# Editing a helical minibinder against LpqH

A methionine sits on a loop of LpqH, a lipoprotein of the Mycobacteriaceae, beside strands rich in alanine and glycine. This site was the target of an 85-residue minibinder. All structures and binding outcomes here were computed rather than measured, and may be mistaken.

Target sequence: MVCQAMGGNMNIAIGQGTTGISAVVSEGDTPTVTAVGLGNVNGVTLAVGAGAGEATAVKDGNTYKISGNATGIDMANPMSPVNKPFEIEVTCP

Starting binder: DNNSEKKARELLEAFLRGLKEMKKAKEKGDKKLVKKLYAKYRKKLEEYKNSGNGAYLNMALTGLEEVKEDPDYVDAFIRFVKKFL

This is the structural model for those sequences.
Amino acid sequence: MVCQAMGGNMNIAIGQGTTGISAVVSEGDTPTVTAVGLGNVNGVTLAVGAGAGEATAVKDGNTYKISGNATGIDMANPMSPVNKPFEIEVTCP
Amino acid sequence: DNNSEKKARELLEAFLRGLKEMKKAKEKGDKKLVKKLYAKYRKKLEEYKNSGNGAYLNMALTGLEEVKEDPDYVDAFIRFVKKFL
């Protein structure tokens, strides 16, 4: 797991390569979510960003709880976009 | 950060451009070119790894890999990336 502060944001990555989870949130005690990438998990690729999906974050110490509704592609039915709720909890070192 | 937002758009546009080229290669039945385009655009997207856009980079690299493995997904990923542009 990697947490890297950069340019007023915290870049959070869980796992390895393209199957992992990535999030970009603002620094500070009341973070906002800029983007989330939930790589291919069980044949579904999901993301949140400007214009698609929504997410909120709560920070308690070094722990972020990020949740919302992500949009994406279900590889079993790729021409029908999906929206799915998600929740991630990560503690940065 | 305005610089980070500008880099995000550049990253997503490069991803879209790569998908469109891979679609053209798929339409010609040129599987070798699809793989070559994957390698080209993966390298190009890696240039953004320190731009503060890890989530969009994850999305883009995932999409390129899925289309390399099965080009029939290319139209779905083109539509998907346009949601963020």

In the starting model, binder helices 3 and 4 lay against the strands, and both touched that methionine, Met75.

## Round 1

The combination p.Ala55Gln/p.Tyr73Leu/p.Phe77Leu greatly reduced predicted binding. Binder Ala55, on helix 3, had rested against target Ser22, Ala35 and Val36, while both aromatic residues, on helix 4, had touched target Met75. The variant could not be placed reliably. Crowding at position 55 or loss of either ring could be responsible.

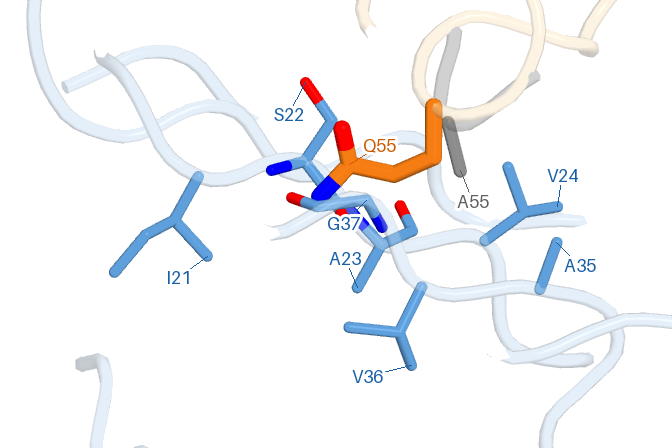
The p.Ala55Gln variant laid onto the earlier pose near target Ser22, Ala35 and Val36, with the old side chain gray, the new one orange and target residues blue. These views use one predicted model apiece and draw its polar contacts as dashes; the text follows the consensus of the predictions, so the two can differ.

## Round 2

With p.Asp1Ser, predicted binding improved, and the edit was kept. It removed a negative charge from the binder's N-terminal loop, but both side chains only grazed target Gly7, so the contacts do not explain the gain.

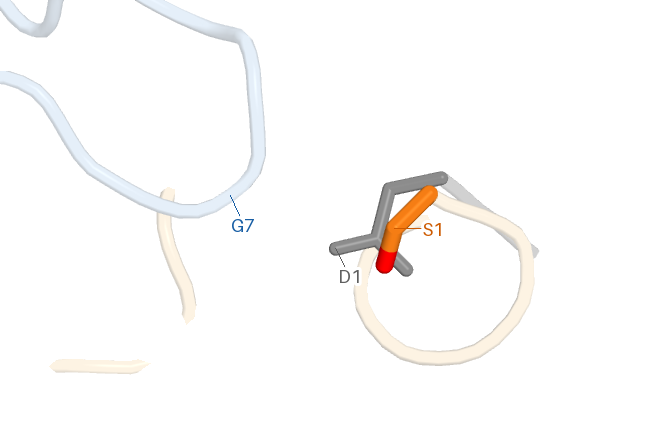
The p.Asp1Ser edit beside target Gly7.

## Round 3

The p.Phe84His variant was predicted to bind far more weakly. On binder helix 4, Phe84 had covered target Ala47, Val48, Gly49 and Ala52; with histidine, no dependable pose emerged. A smaller, more polar ring probably suits this nonpolar patch poorly.

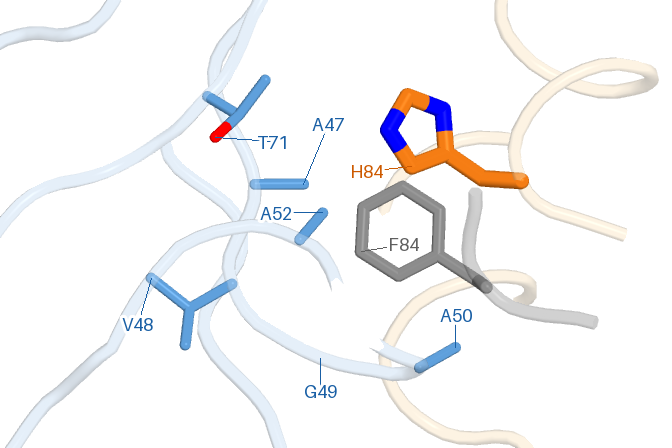
The p.Phe84His edit near target Ala47, Val48, Gly49 and Ala52.

## Round 4

After p.Phe80Trp, predicted binding was sharply reduced. Binder Phe80, on helix 4, had lain across target Thr71, Gly72 and Ile73, where glycine's lack of a side chain lets a ring approach the backbone. Tryptophan left the pose uncertain, perhaps because its larger ring did not fit.

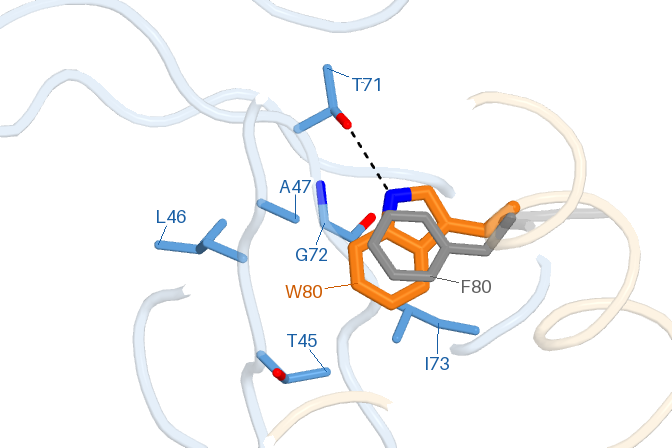
The p.Phe80Trp edit over target Thr71, Gly72 and Ile73.

## Round 5

The pair p.Glu5Arg/p.Val81Ala improved predicted binding, and both edits were carried forward. Neither position, on helices 1 and 4 respectively, touched the target consistently before or after. Binder Ala55 gained contact with target Ala23, suggesting a small shift that cannot be assigned to either edit.

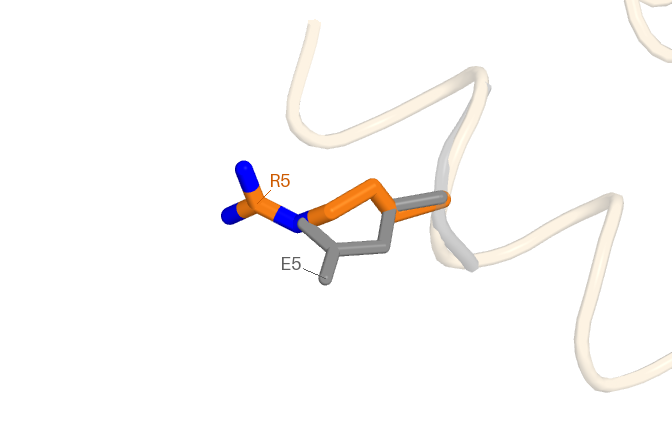
The p.Glu5Arg edit, with no target residue close enough to draw.

## Round 6

With p.Ala76Leu, the design was predicted to bind much more weakly. Binder Ala76, on helix 4, had nestled against target Ile73 and Pro78, and the variant had no reliable placement. Leucine is also nonpolar, so its bulk was the likelier problem.

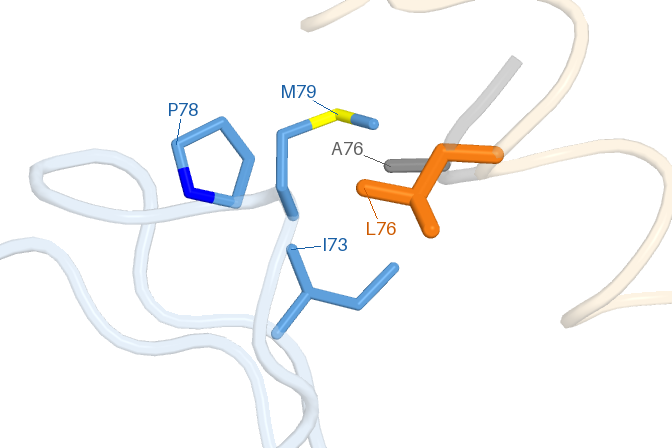
The p.Ala76Leu edit beside target Ile73, Pro78 and Met79.

## Round 7

Together, p.Tyr73Phe/p.Arg79Trp reduced predicted binding. Binder Phe73 still touched target Met75 and Pro78 but, lacking a hydroxyl, lost the hydrogen bond to the Met75 backbone. Further along helix 4, Trp79 met target Pro81, whereas arginine had brushed Pro78. Binder Phe80 gained target Ala47, and binder Thr62 lost target Asn40. The missing hydrogen bond is a plausible cause, though neither edit was tested alone.

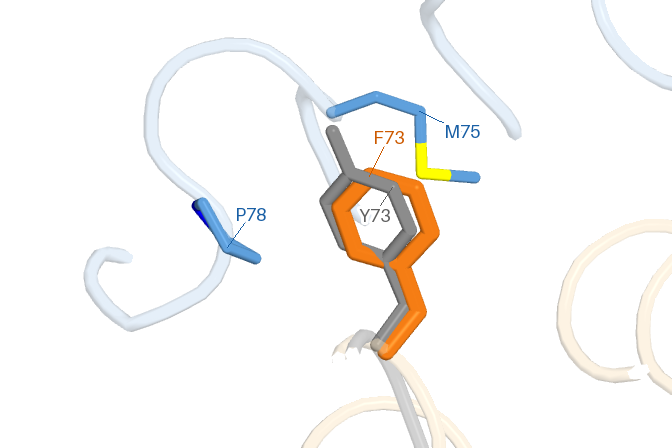
The p.Tyr73Phe edit beside target Met75 and Pro78.

## Round 8

The charge reversal p.Glu66Arg greatly reduced predicted binding. Binder Glu66, on helix 3, had leaned on target Asn40 and Met75, and arginine yielded no trustworthy pose. Its long, positively charged side chain may have been hard to accommodate there.

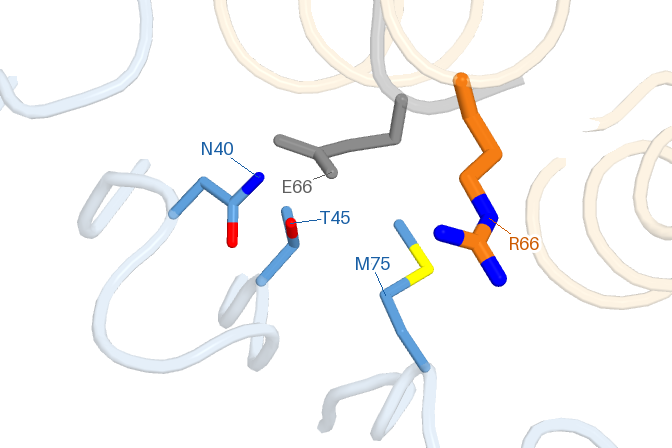
The p.Glu66Arg edit near target Asn40, Thr45 and Met75.

## Round 9

The p.Asn50Arg variant was predicted to bind more weakly. This binder loop position only skimmed target Met6 with either residue. However, binder Asn58, Thr62 and Phe77 lost contact with target Gly37, Asn40 and Thr45, respectively, suggesting an indirect disturbance.

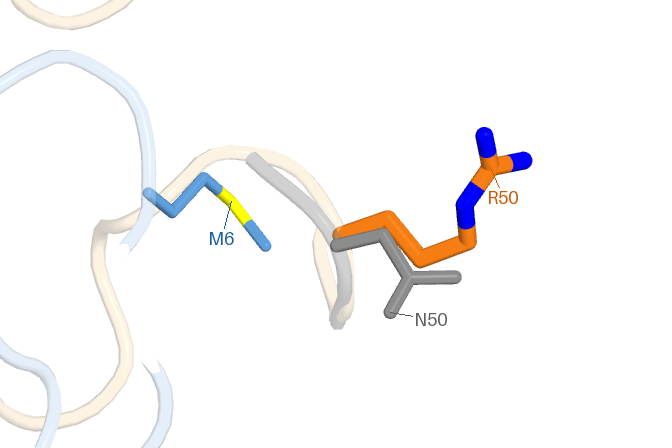
The p.Asn50Arg edit beside target Met6.

## Round 10

After p.Glu66Ile, predicted binding improved, making this the best design so far. Isoleucine kept the contacts with target Asn40 and Met75 and added Thr45, while binder Arg79 gained a hydrogen bond to the backbone of target Met79. A compact, nonpolar side chain probably suits the neighboring methionine better than charged glutamate or arginine.

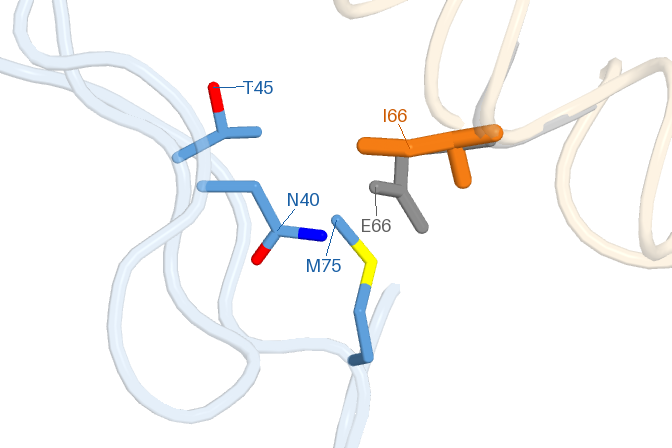
The p.Glu66Ile edit near target Asn40, Thr45 and Met75.

## Round 11

The edit p.Phe80Gln strongly reduced predicted binding. Glutamine retained target Ile73 but lost Thr71 and Gly72, and the contacts gained in round 10 disappeared. A flexible, polar side chain apparently could not replace the flat ring on this strand.

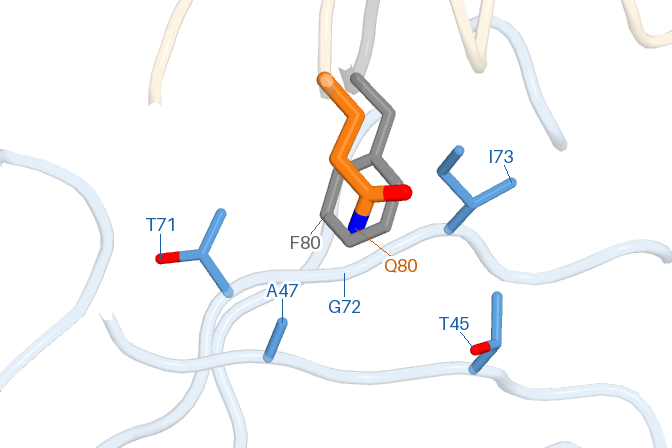
The p.Phe80Gln edit over target Thr71, Gly72 and Ile73.

## Round 12

With p.Phe84Leu, the binder was predicted to bind far more weakly. Phenylalanine had spanned target Ala47, Val48, Gly49 and Ala52, whereas leucine gave no convincing pose. Nonpolar character alone thus seemed insufficient, and the ring's broad face may matter too.

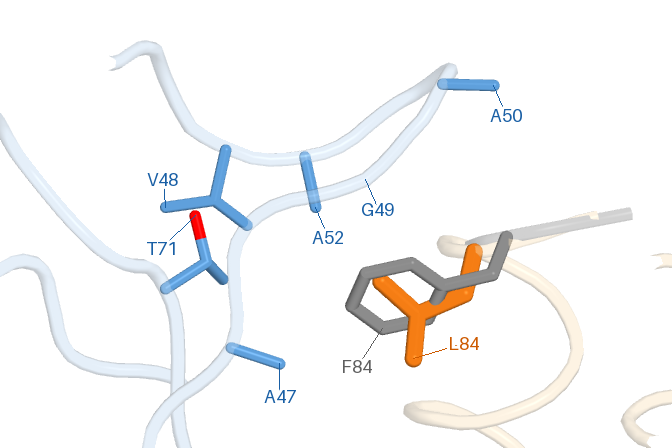
The p.Phe84Leu edit near target Ala47, Val48, Gly49 and Ala52.

## Round 13

For p.Ala55Ile/p.Phe80His, predicted binding was greatly reduced. Binder Ala55 had fitted against target Ser22, Ala23, Ala35 and Val36, and binder Phe80 against target Thr71 through Ile73. The variant's placement was uncertain. Added bulk at 55 and polarity at 80 are both plausible causes, but cannot be separated here.

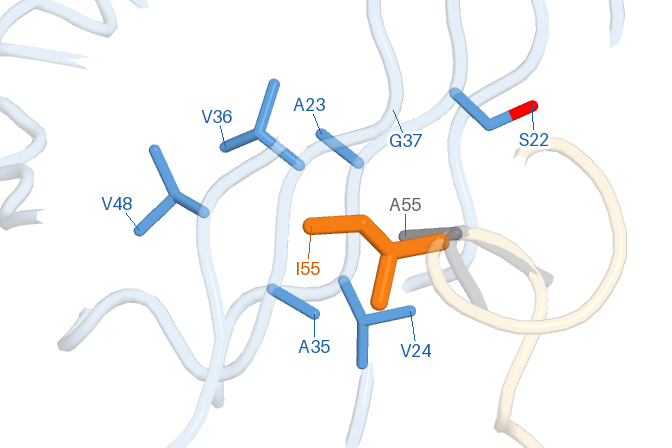
The p.Ala55Ile variant laid onto the earlier pose near target Ser22, Ala23, Ala35 and Val36.

## Round 14

The edit p.Lys83Leu left predicted binding essentially unchanged and was not kept. On binder helix 4, lysine had brushed target Ala50 through Ala52, Thr71 and Pro81. Leucine settled against Ala52, but this nonpolar contact brought no evident benefit.

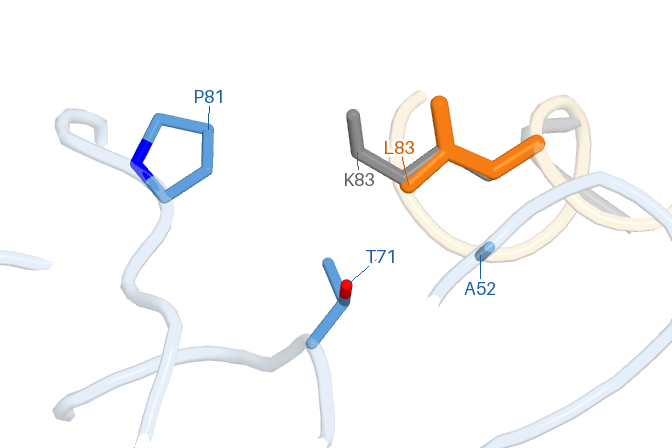
The p.Lys83Leu edit near target Ala52, Thr71 and Pro81.

## Round 15

With p.Asn58Gln, predicted binding was about the same, so the best design so far stood. Binder Asn58, on helix 3, had touched target Ser22 and Gly37. The longer glutamine also reached target Gly20 and hydrogen-bonded to the Gly17 backbone. Losses elsewhere may have offset this: binder Ala55 left target Ala23, and binder Ile66 left target Thr45.

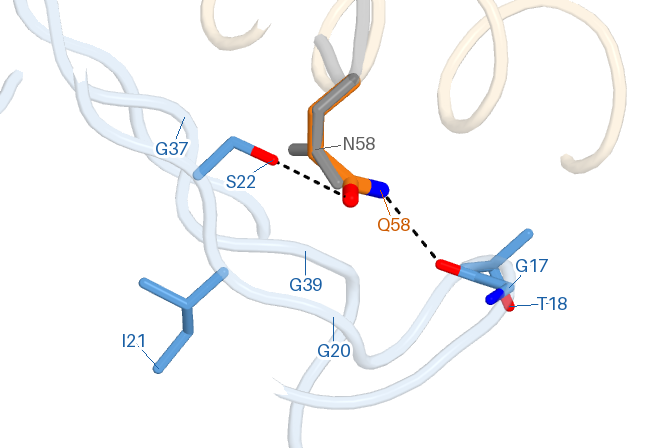
The p.Asn58Gln edit near target Gly17, Gly20, Ser22 and Gly37.

## Round 16

The p.Asn53Met/p.Ile66Leu/p.Phe77Leu variant was predicted to bind much more weakly. Binder loop residue Asn53 had only grazed target Asn11 and Val24, whereas binder Ile66 and Phe77 had both pressed on target Thr45 and Met75. No reliable pose remained. Reshaping that nonpolar cluster may have been costly; p.Phe77Leu also appeared in round 1, but in neither round alone.

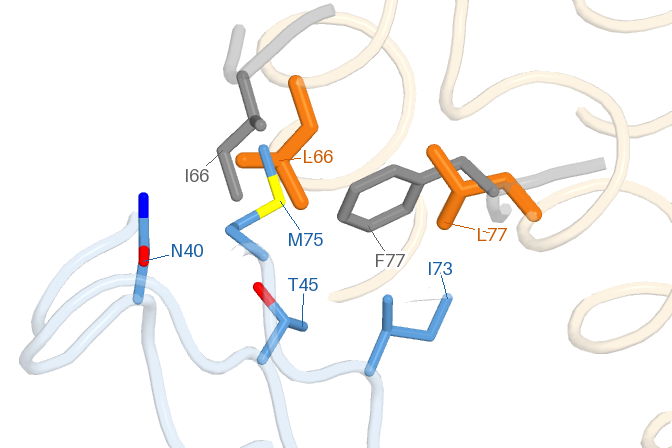
The p.Ile66Leu/p.Phe77Leu edits near target Asn40, Thr45, Ile73 and Met75.

## Round 17

After p.Ala14Val, predicted binding was effectively unchanged, and the edit was dropped. Neither side chain at this helix 1 position made lasting target contact. Binder Arg79 lost its hydrogen bond to target Met79 at no apparent cost.

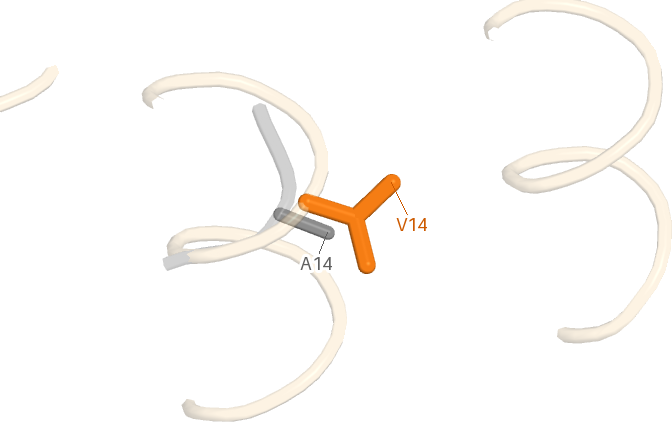
The p.Ala14Val edit, with no target residue close enough to draw.

## Round 18

The edit p.Phe84Arg sharply reduced predicted binding. It put a flexible, charged side chain where a ring had covered target Ala47, Val48, Gly49 and Ala52, and the pose became uncertain. As with histidine and leucine, losing a broad nonpolar face is the likely explanation.

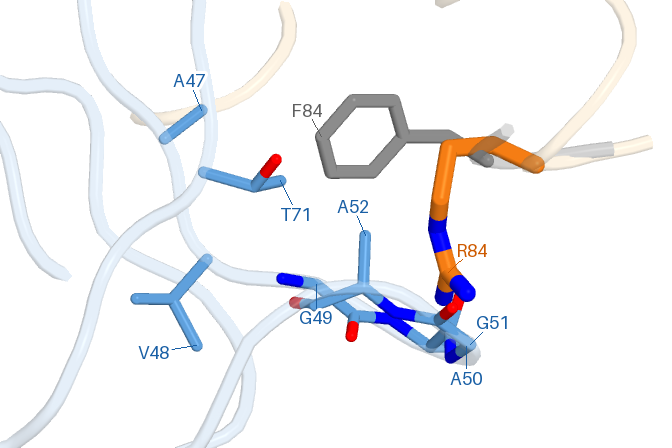
The p.Phe84Arg variant laid onto the earlier pose near target Ala47, Val48, Gly49 and Ala52.

## Round 19

With p.Phe15Tyr/p.Lys28Ala/p.Asn58Gln, the design was predicted to bind more tightly, and all three edits were kept. Positions 15 and 28, on helix 1, made no consistent target contact before or after. Binder Gln58 repeated its round 15 contacts and added a hydrogen bond to target Ser22. Meanwhile, binder Ala55 lost target Ser22, Ile66 lost target Thr45, and Arg79 lost its bond to target Met79. Because p.Asn58Gln alone had been neutral, the helix 1 edits presumably contributed, though the contacts do not show how.

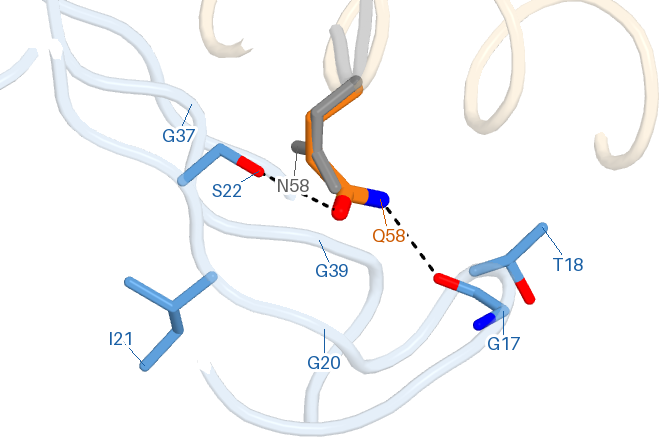
The p.Asn58Gln edit among target Gly17, Gly20, Ser22 and Gly37.

## The final design

Round 19 gave the best design overall, predicted to bind far more tightly than the start. It carried p.Asp1Ser/p.Glu5Arg/p.Phe15Tyr/p.Lys28Ala/p.Asn58Gln/p.Glu66Ile/p.Val81Ala.

Final binder: SNNSRKKARELLEAYLRGLKEMKKAKEAGDKKLVKKLYAKYRKKLEEYKNSGNGAYLQMALTGLEIVKEDPDYVDAFIRFAKKFL

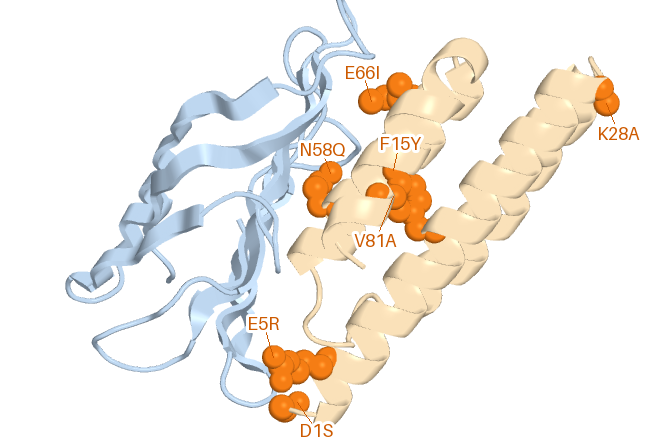
The final complex, with the target pale blue, the binder pale orange and side chains that differ from the start as orange spheres.

## What LpqH wants from a binder

The predictions favor phenylalanine at binder positions 80 and 84, lying over the target around Gly72 and Gly49, and a small alanine at 76 against target Pro78. Around target Met75, they favor nonpolar isoleucine at binder position 66. Binder Ala55, Phe77 and hydrogen-bonding Tyr73 also appear worth keeping, although that evidence came only from combined edits.

At binder position 58, either amide side chain was tolerated near target Ser22. Binder Gly54, Tyr56, Met59, Thr62 and Glu65 completed the modelled interface but were never edited. Some predicted gains came from positions with little or no target contact, so these deserve attention too.

The predictions argue against replacing Phe80 or Phe84, even with another aromatic residue, against added bulk at 76 and probably 55, and against arginine at 50 or 66.